# Side-chain swaps in an antibody Fv against a tyrosine--tRNA ligase domain

The target was the S4 RNA-binding domain of tyrosine--tRNA ligase from *Nitrobacter winogradskyi*.

Target sequence, whose residues carry no chain prefix below: AGVLALFVKAGLVASNGEARRQIKGGGLRVNDVAVADDKMVLTPDHLTPEGVIKLSMGKKRHVLLRPA

Starting heavy (HC) and light (LC) variable domains, each numbered sequentially: VH: EVQLEESGPELVRPGTSVKISCKASGYTFTDYRIGWVKQRPGHGFEWIGDIIIGLGFVTNNEKFRGKAILTADTSSSTAYMQLSSLTSEDSAVYFCARRDDDTGALDYWGQGTSVTVSS VL: DIVLTQAAFSNPVTLGASASISCRSSKSLSYGDSPPRLYWYLQKPGQSPQLLIYQASNRFSGAPDRFSGSGSGTDFTLRISRVEAEDVGVYYCAQANEFPTTFGGGTKLEIK

All structures and binding outcomes here were computed, not measured.

## Candidate 1: HC p.Asp101Val

HC Asp101, in CDR-H3, lay against the target's Lys9 and formed a salt bridge with it. Carrying valine there, the modelled complex appeared about as stable as the parent, here the starting design, which was kept. Valine still touched Lys9, and HC Arg33 and HC Thr59 gained hydrogen bonds to the target backbone, so the salt bridge seemed dispensable or easily offset.

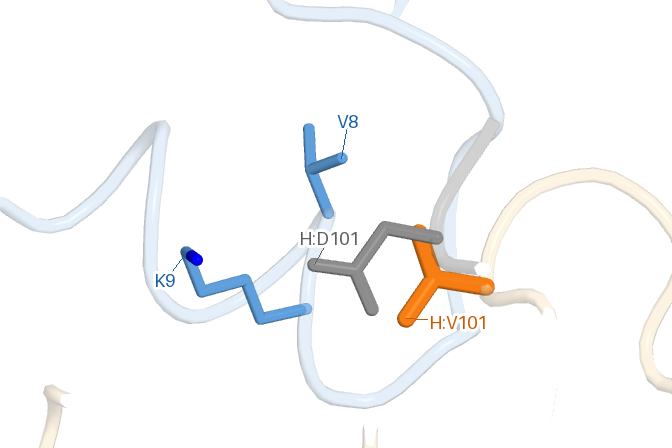
HC p.Asp101Val beside Val8 and Lys9, with the old side chain gray, the new one orange and target residues blue. Only one of the repeated predictions is pictured each time, with dashes for its possible hydrogen bonds; only those that persist from model to model count as bonds in the text.

## Candidate 2: HC p.Arg33Asp and LC p.Tyr31Phe

HC Arg33, in CDR-H1, rested on Lys9 and hydrogen-bonded to its backbone. LC Tyr31, in CDR-L1, hydrogen-bonded to Gln22 and touched Met57. In predicted binding, the pair held a large advantage and became the parent.

HC Asp33 formed a salt bridge with Lys9, replacing a like-charged neighbor with a complementary one. LC Phe31, lacking the hydroxyl, settled onto the loop from Gly11 to Ala14 and onto Arg61. Either change could have driven the gain.

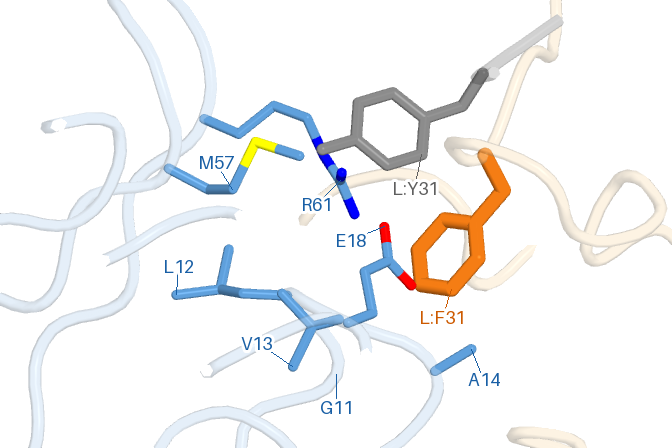
LC p.Tyr31Phe with the target's Gly11 to Ala14, Met57 and Arg61.

## Candidate 3: HC p.Phe57Ala

HC Phe57, in CDR-H2, covered Leu6, Ile53 and Leu65. In silico, alanine lowered affinity sharply, and the parent stood. The complex could not be modelled with confidence, probably because a methyl group cannot span the hydrophobic patch between the target's helix and strands.

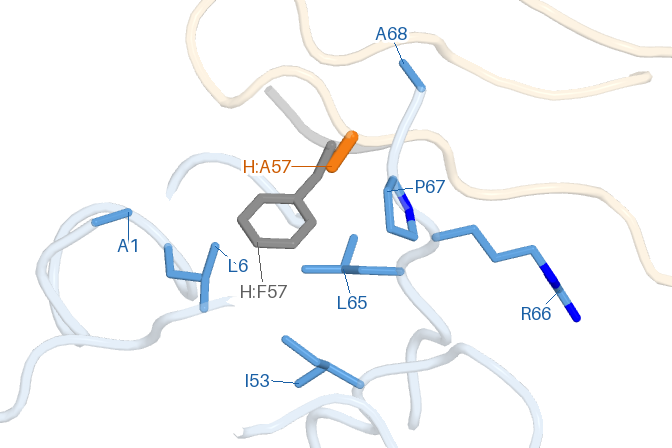
HC p.Phe57Ala with Leu6, Ile53 and Leu65 among the surrounding target residues.

## Candidate 4: HC p.Val58Trp

HC Val58 shared a main-chain hydrogen bond with Arg66 and touched Ala68. Incorporating tryptophan was predicted to boost affinity, and it was carried forward.

HC Trp58 kept those contacts, lay against Arg66 and hydrogen-bonded to the Pro67 backbone. HC Asn60 also gained a hydrogen bond to Arg66. The indole likely suited this spot by offering both a broad face and an NH donor.

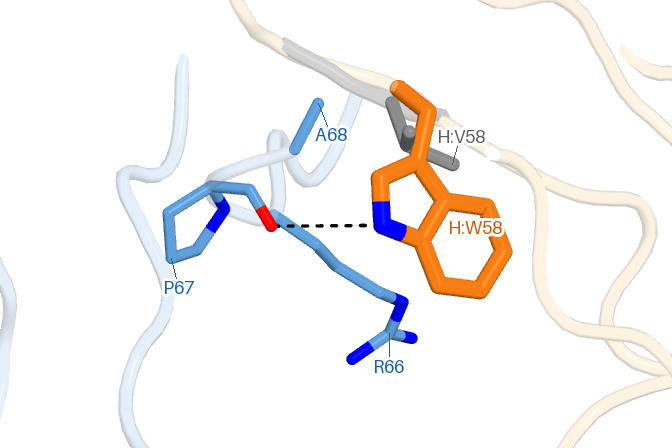
HC p.Val58Trp beside Arg66, Pro67 and Ala68.

## Candidate 5: HC p.Trp58Thr

HC Trp58 engaged Arg66, Pro67 and Ala68. Threonine was a likely setback for predicted binding, so tryptophan stayed. The main-chain bond survived, but the Arg66 packing and Pro67 hydrogen bond disappeared, as did hydrogen bonds from HC Thr59 and HC Asn60. Like valine, threonine seemed too short to cover this surface.

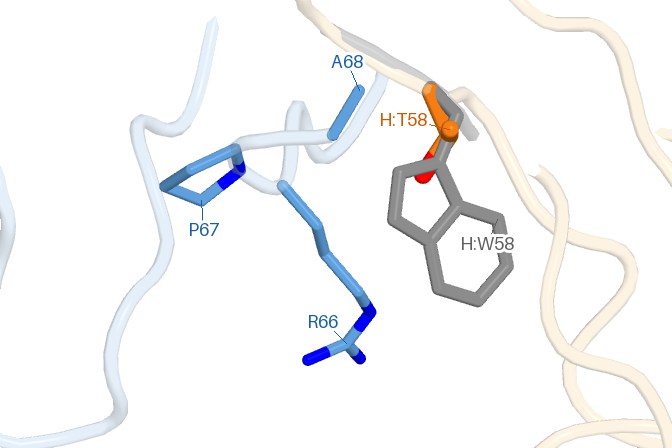
HC p.Trp58Thr with the target's Arg66 to Ala68.

## Candidate 6: HC p.Ile51Leu and LC p.Asn97Arg

HC Ile51 touched Ala68, while LC Asn97, in CDR-L3, hydrogen-bonded through its backbone to Arg61. Together the swaps lowered predicted affinity and were dropped.

HC Leu51 only grazed Ala68, and LC Arg97 brought positive charge close to Arg61. Looser packing, repulsion or both may have outweighed a new salt bridge between LC Glu98 and Arg61.

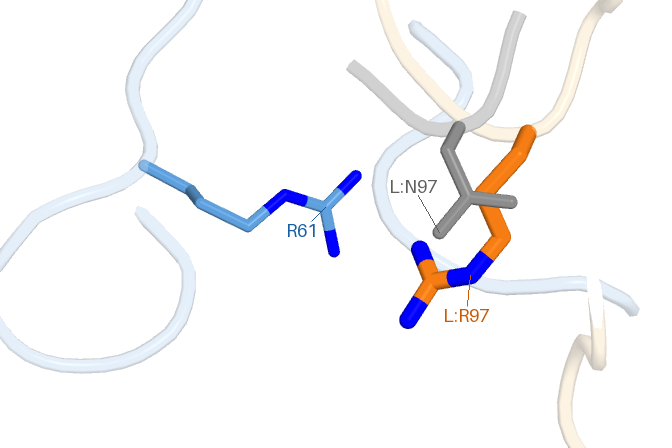
LC p.Asn97Arg next to the target's Arg61.

## Candidate 7: HC p.Gly56Ile

HC Gly56 made a main-chain hydrogen bond with Ala68. With isoleucine, the modelled complex appeared far less stable, and glycine was retained.

The bond persisted, and the only contact lost was between HC Leu55 and Ala5, hardly enough to explain the drop. Perhaps this loop needs a backbone conformation that glycine adopts more easily.

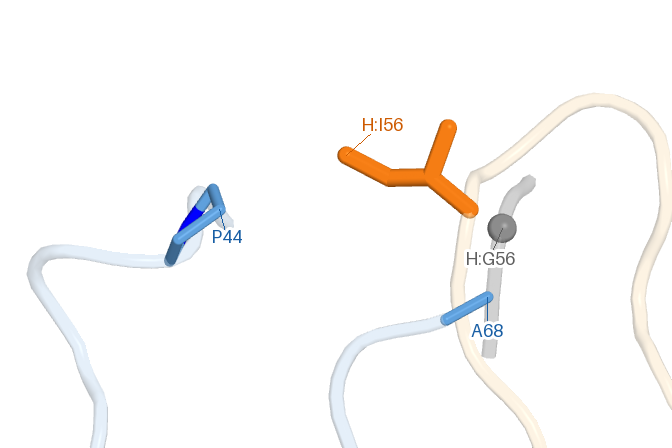
HC p.Gly56Ile with Pro44 and Ala68.

## Candidate 8: HC p.Leu55Asp and HC p.Trp58Thr

HC Leu55 lay across Ala1, Ala5, Leu6 and Lys9, and HC Trp58 covered the Arg66 to Ala68 stretch. The predicted advantage went to the parent by a wide margin.

HC Thr58 shed the same contacts as before, while HC Asp55 lost Ala5 and Lys9. Since threonine alone had cost less, a carboxylate against this largely nonpolar surface probably added to the penalty.

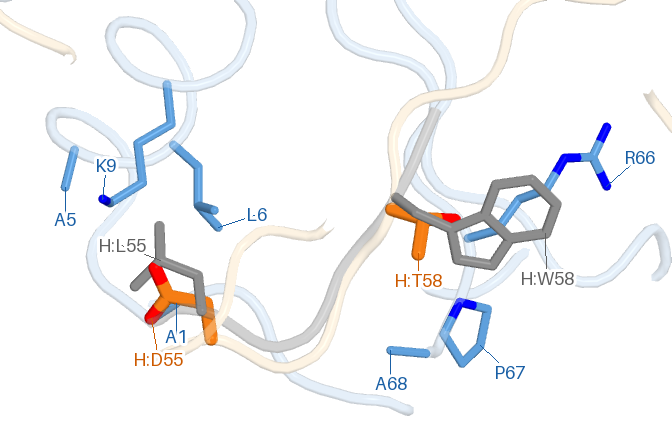
HC p.Leu55Asp and HC p.Trp58Thr with Ala1, Ala5, Leu6, Lys9 and Arg66 to Ala68.

## Candidate 9: HC p.Phe57Tyr and HC p.Thr59Ile

HC Phe57 sat on Leu6, Ile53, Leu65 and Pro67. HC Thr59 touched Val63 and hydrogen-bonded to the Leu64 backbone. In silico, the two swaps raised affinity, giving a new parent.

HC Tyr57 preserved the ring's contacts and added Arg66, which also gained a salt bridge with HC Glu62. HC Ile59 traded the hydrogen bond for nonpolar contact with Ala10, Val63 and Leu65. Fuller hydrophobic coverage was a plausible cause, though neither swap was tested alone.

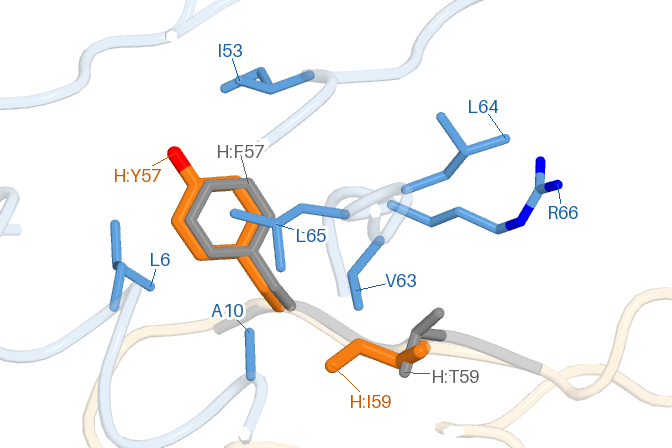
HC p.Phe57Tyr and HC p.Thr59Ile with Leu6, Ala10, Ile53 and Val63 to Arg66.

## Candidate 10: HC p.Leu55Ser and HC p.Tyr57Thr

HC Leu55 touched Ala1, Ala5 and Leu6, and HC Tyr57 spanned Leu6, Ile53 and Leu65 to Pro67. Incorporating both swaps was expected to reduce affinity greatly, so neither was kept. No reliable binding arrangement emerged. Small polar side chains presumably left the patch around Leu6 uncovered, but their separate costs were unresolved.

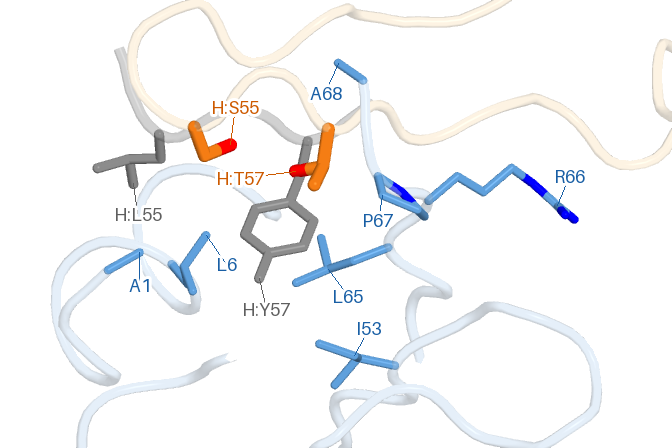
HC p.Leu55Ser and HC p.Tyr57Thr, laid onto the parent's pose, near Ala1, Leu6, Ile53 and Leu65.

## Candidate 11: HC p.Asp33Ser and LC p.Asn97Gly

HC Asp33 paired with Lys9, and the LC Asn97 backbone bonded to Arg61. The combination was likely a wash for predicted binding, leaving the parent in place.

HC Ser33 made no lasting target contact, and LC Gly97 only brushed Gly11 and Arg61. This suggested that candidate 2 owed more to removing HC Arg33, or to LC Phe31, than to its new salt bridge.

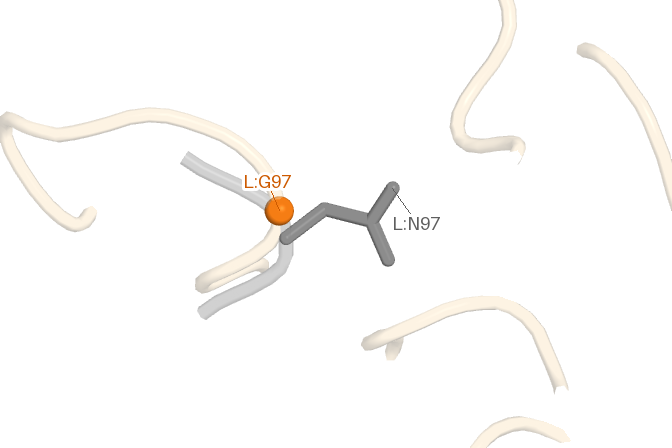
LC p.Asn97Gly, with no target residue near enough to be drawn.

## Candidate 12: HC p.Tyr57His and LC p.Gly32Ser

HC Tyr57 occupied the hydrophobic patch around Leu65, whereas LC Gly32 just skimmed Glu18. These swaps cut predicted affinity steeply and were discarded.

The model could not place the binder confidently. Histidine, though aromatic, may have been too small and polar for the patch, but an effect of LC Ser32 could not be excluded.

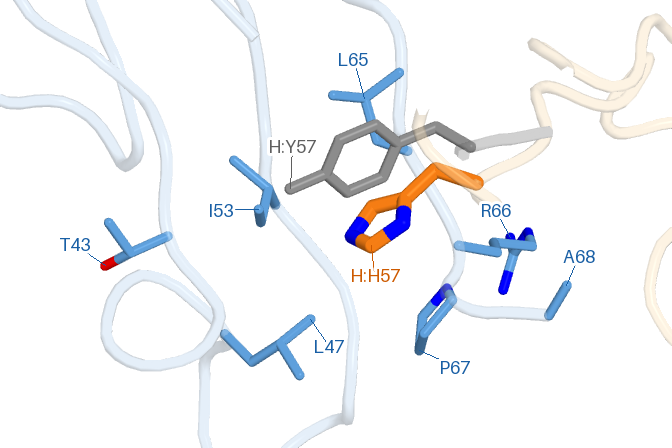
HC p.Tyr57His with Ile53 and Leu65 to Ala68 among nearby target residues.

## Candidate 13: HC p.Tyr32Asp

HC Tyr32, in CDR-H1, had no consistent contact with the target. Carrying aspartate, the modelled complex appeared about as stable as the parent, which was retained. HC Asp32 approached Lys9 only marginally, apparently too peripheral for its charge to help.

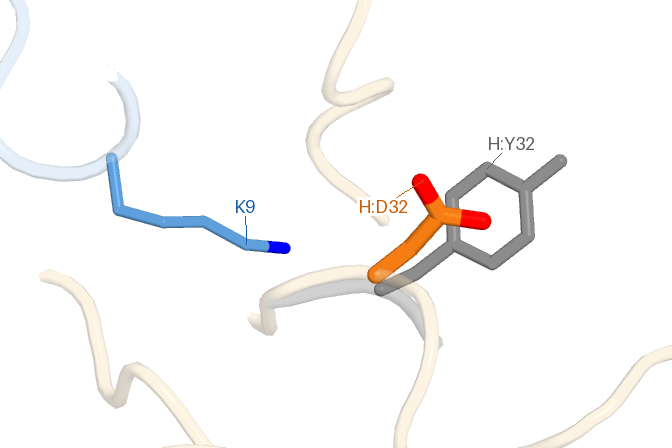
HC p.Tyr32Asp and the target's Lys9.

## Candidate 14: HC p.Gly56Leu and LC p.Glu98Gln

HC Gly56 bonded to the Ala68 backbone, and LC Glu98 rested against Arg61. Predicted binding favored the parent, which stayed.

HC Leu56 kept the main-chain bond and LC Gln98 hydrogen-bonded to Arg61, while LC Phe99 lost Val63. The result fitted a preference for glycine at HC 56, although removing negative charge beside Arg61 might also have contributed.

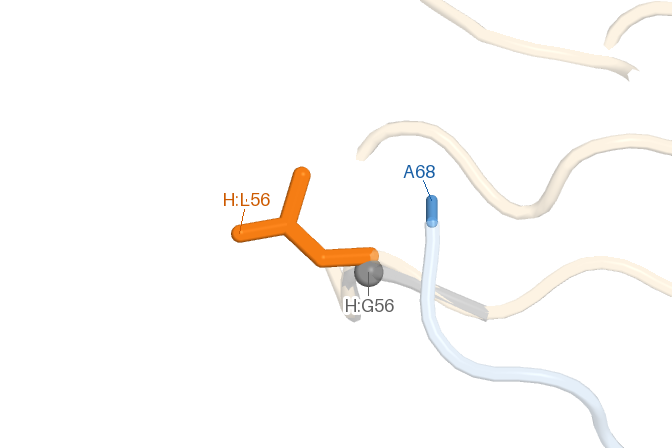
HC p.Gly56Leu beside Ala68.

## Candidate 15: HC p.Asp101Gly and LC p.Ser34Thr

HC Asp101 formed a salt bridge with Lys9, and LC Ser34, in CDR-L1, lightly touched Ala14. In silico, the swaps left affinity essentially unaltered and were not adopted.

HC Gly101 lost hold of the target, while LC Thr34 sat more fully on Ala14. The effects might have cancelled, but candidate 1 had already suggested that this salt bridge mattered little.

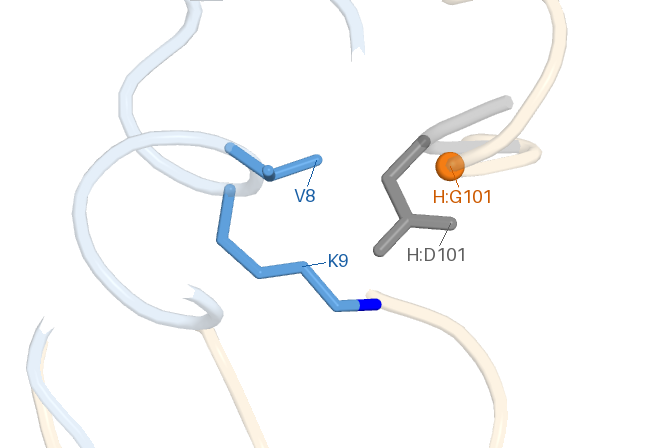
HC p.Asp101Gly near Val8 and Lys9.

## Candidate 16: HC p.Tyr57Val

HC Tyr57 reached across Leu6, Ile53, Leu65, Arg66 and Pro67. Incorporating valine was predicted to reduce affinity substantially, and tyrosine remained. HC Val57 touched only Leu65 and Arg66. Hydrophobicity alone seemed insufficient without the reach of a large ring.

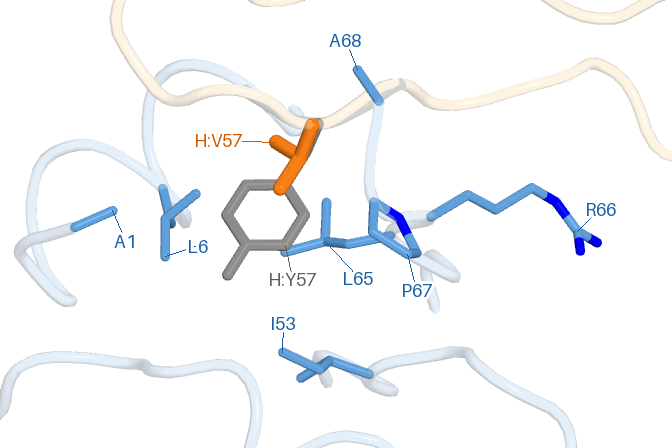
HC p.Tyr57Val with Leu6, Ile53 and Leu65 to Ala68.

## What the target wants from a binder

The best design was candidate 9, with a confidently modelled interface and far better predicted binding than the start. It carried HC p.Arg33Asp, HC p.Phe57Tyr, HC p.Val58Trp, HC p.Thr59Ile and LC p.Tyr31Phe.

Final sequence: VH: EVQLEESGPELVRPGTSVKISCKASGYTFTDYDIGWVKQRPGHGFEWIGDIIIGLGYWINNEKFRGKAILTADTSSSTAYMQLSSLTSEDSAVYFCARRDDDTGALDYWGQGTSVTVSS VL: DIVLTQAAFSNPVTLGASASISCRSSKSLSFGDSPPRLYWYLQKPGQSPQLLIYQASNRFSGAPDRFSGSGSGTDFTLRISRVEAEDVGVYYCAQANEFPTTFGGGTKLEIK

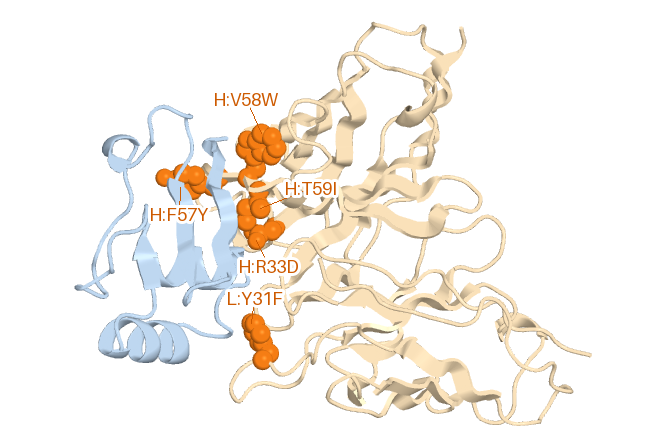
The whole final complex, with the target pale blue, the binder pale orange and side chains that differ from the start as orange spheres.

The predictions favored an interface carried by CDR-H2. HC 57 needed phenylalanine or tyrosine over Leu6, Ile53 and Leu65, and HC 58 did best with tryptophan against Arg66 to Ala68. Leucine at HC 55 and glycine at HC 56 were preferred. HC Ile59 and LC Phe31 supplied nonpolar contacts in the best design, although each arrived with another swap.

Salt bridges to Lys9 from HC 33 and HC 101 appeared individually optional. The predictions argued against small or strongly polar side chains at HC 55 and HC 57, a short one at HC 58 and bulk at HC 56. More tentatively, they disfavored arginine beside the target's Lys9 or Arg61.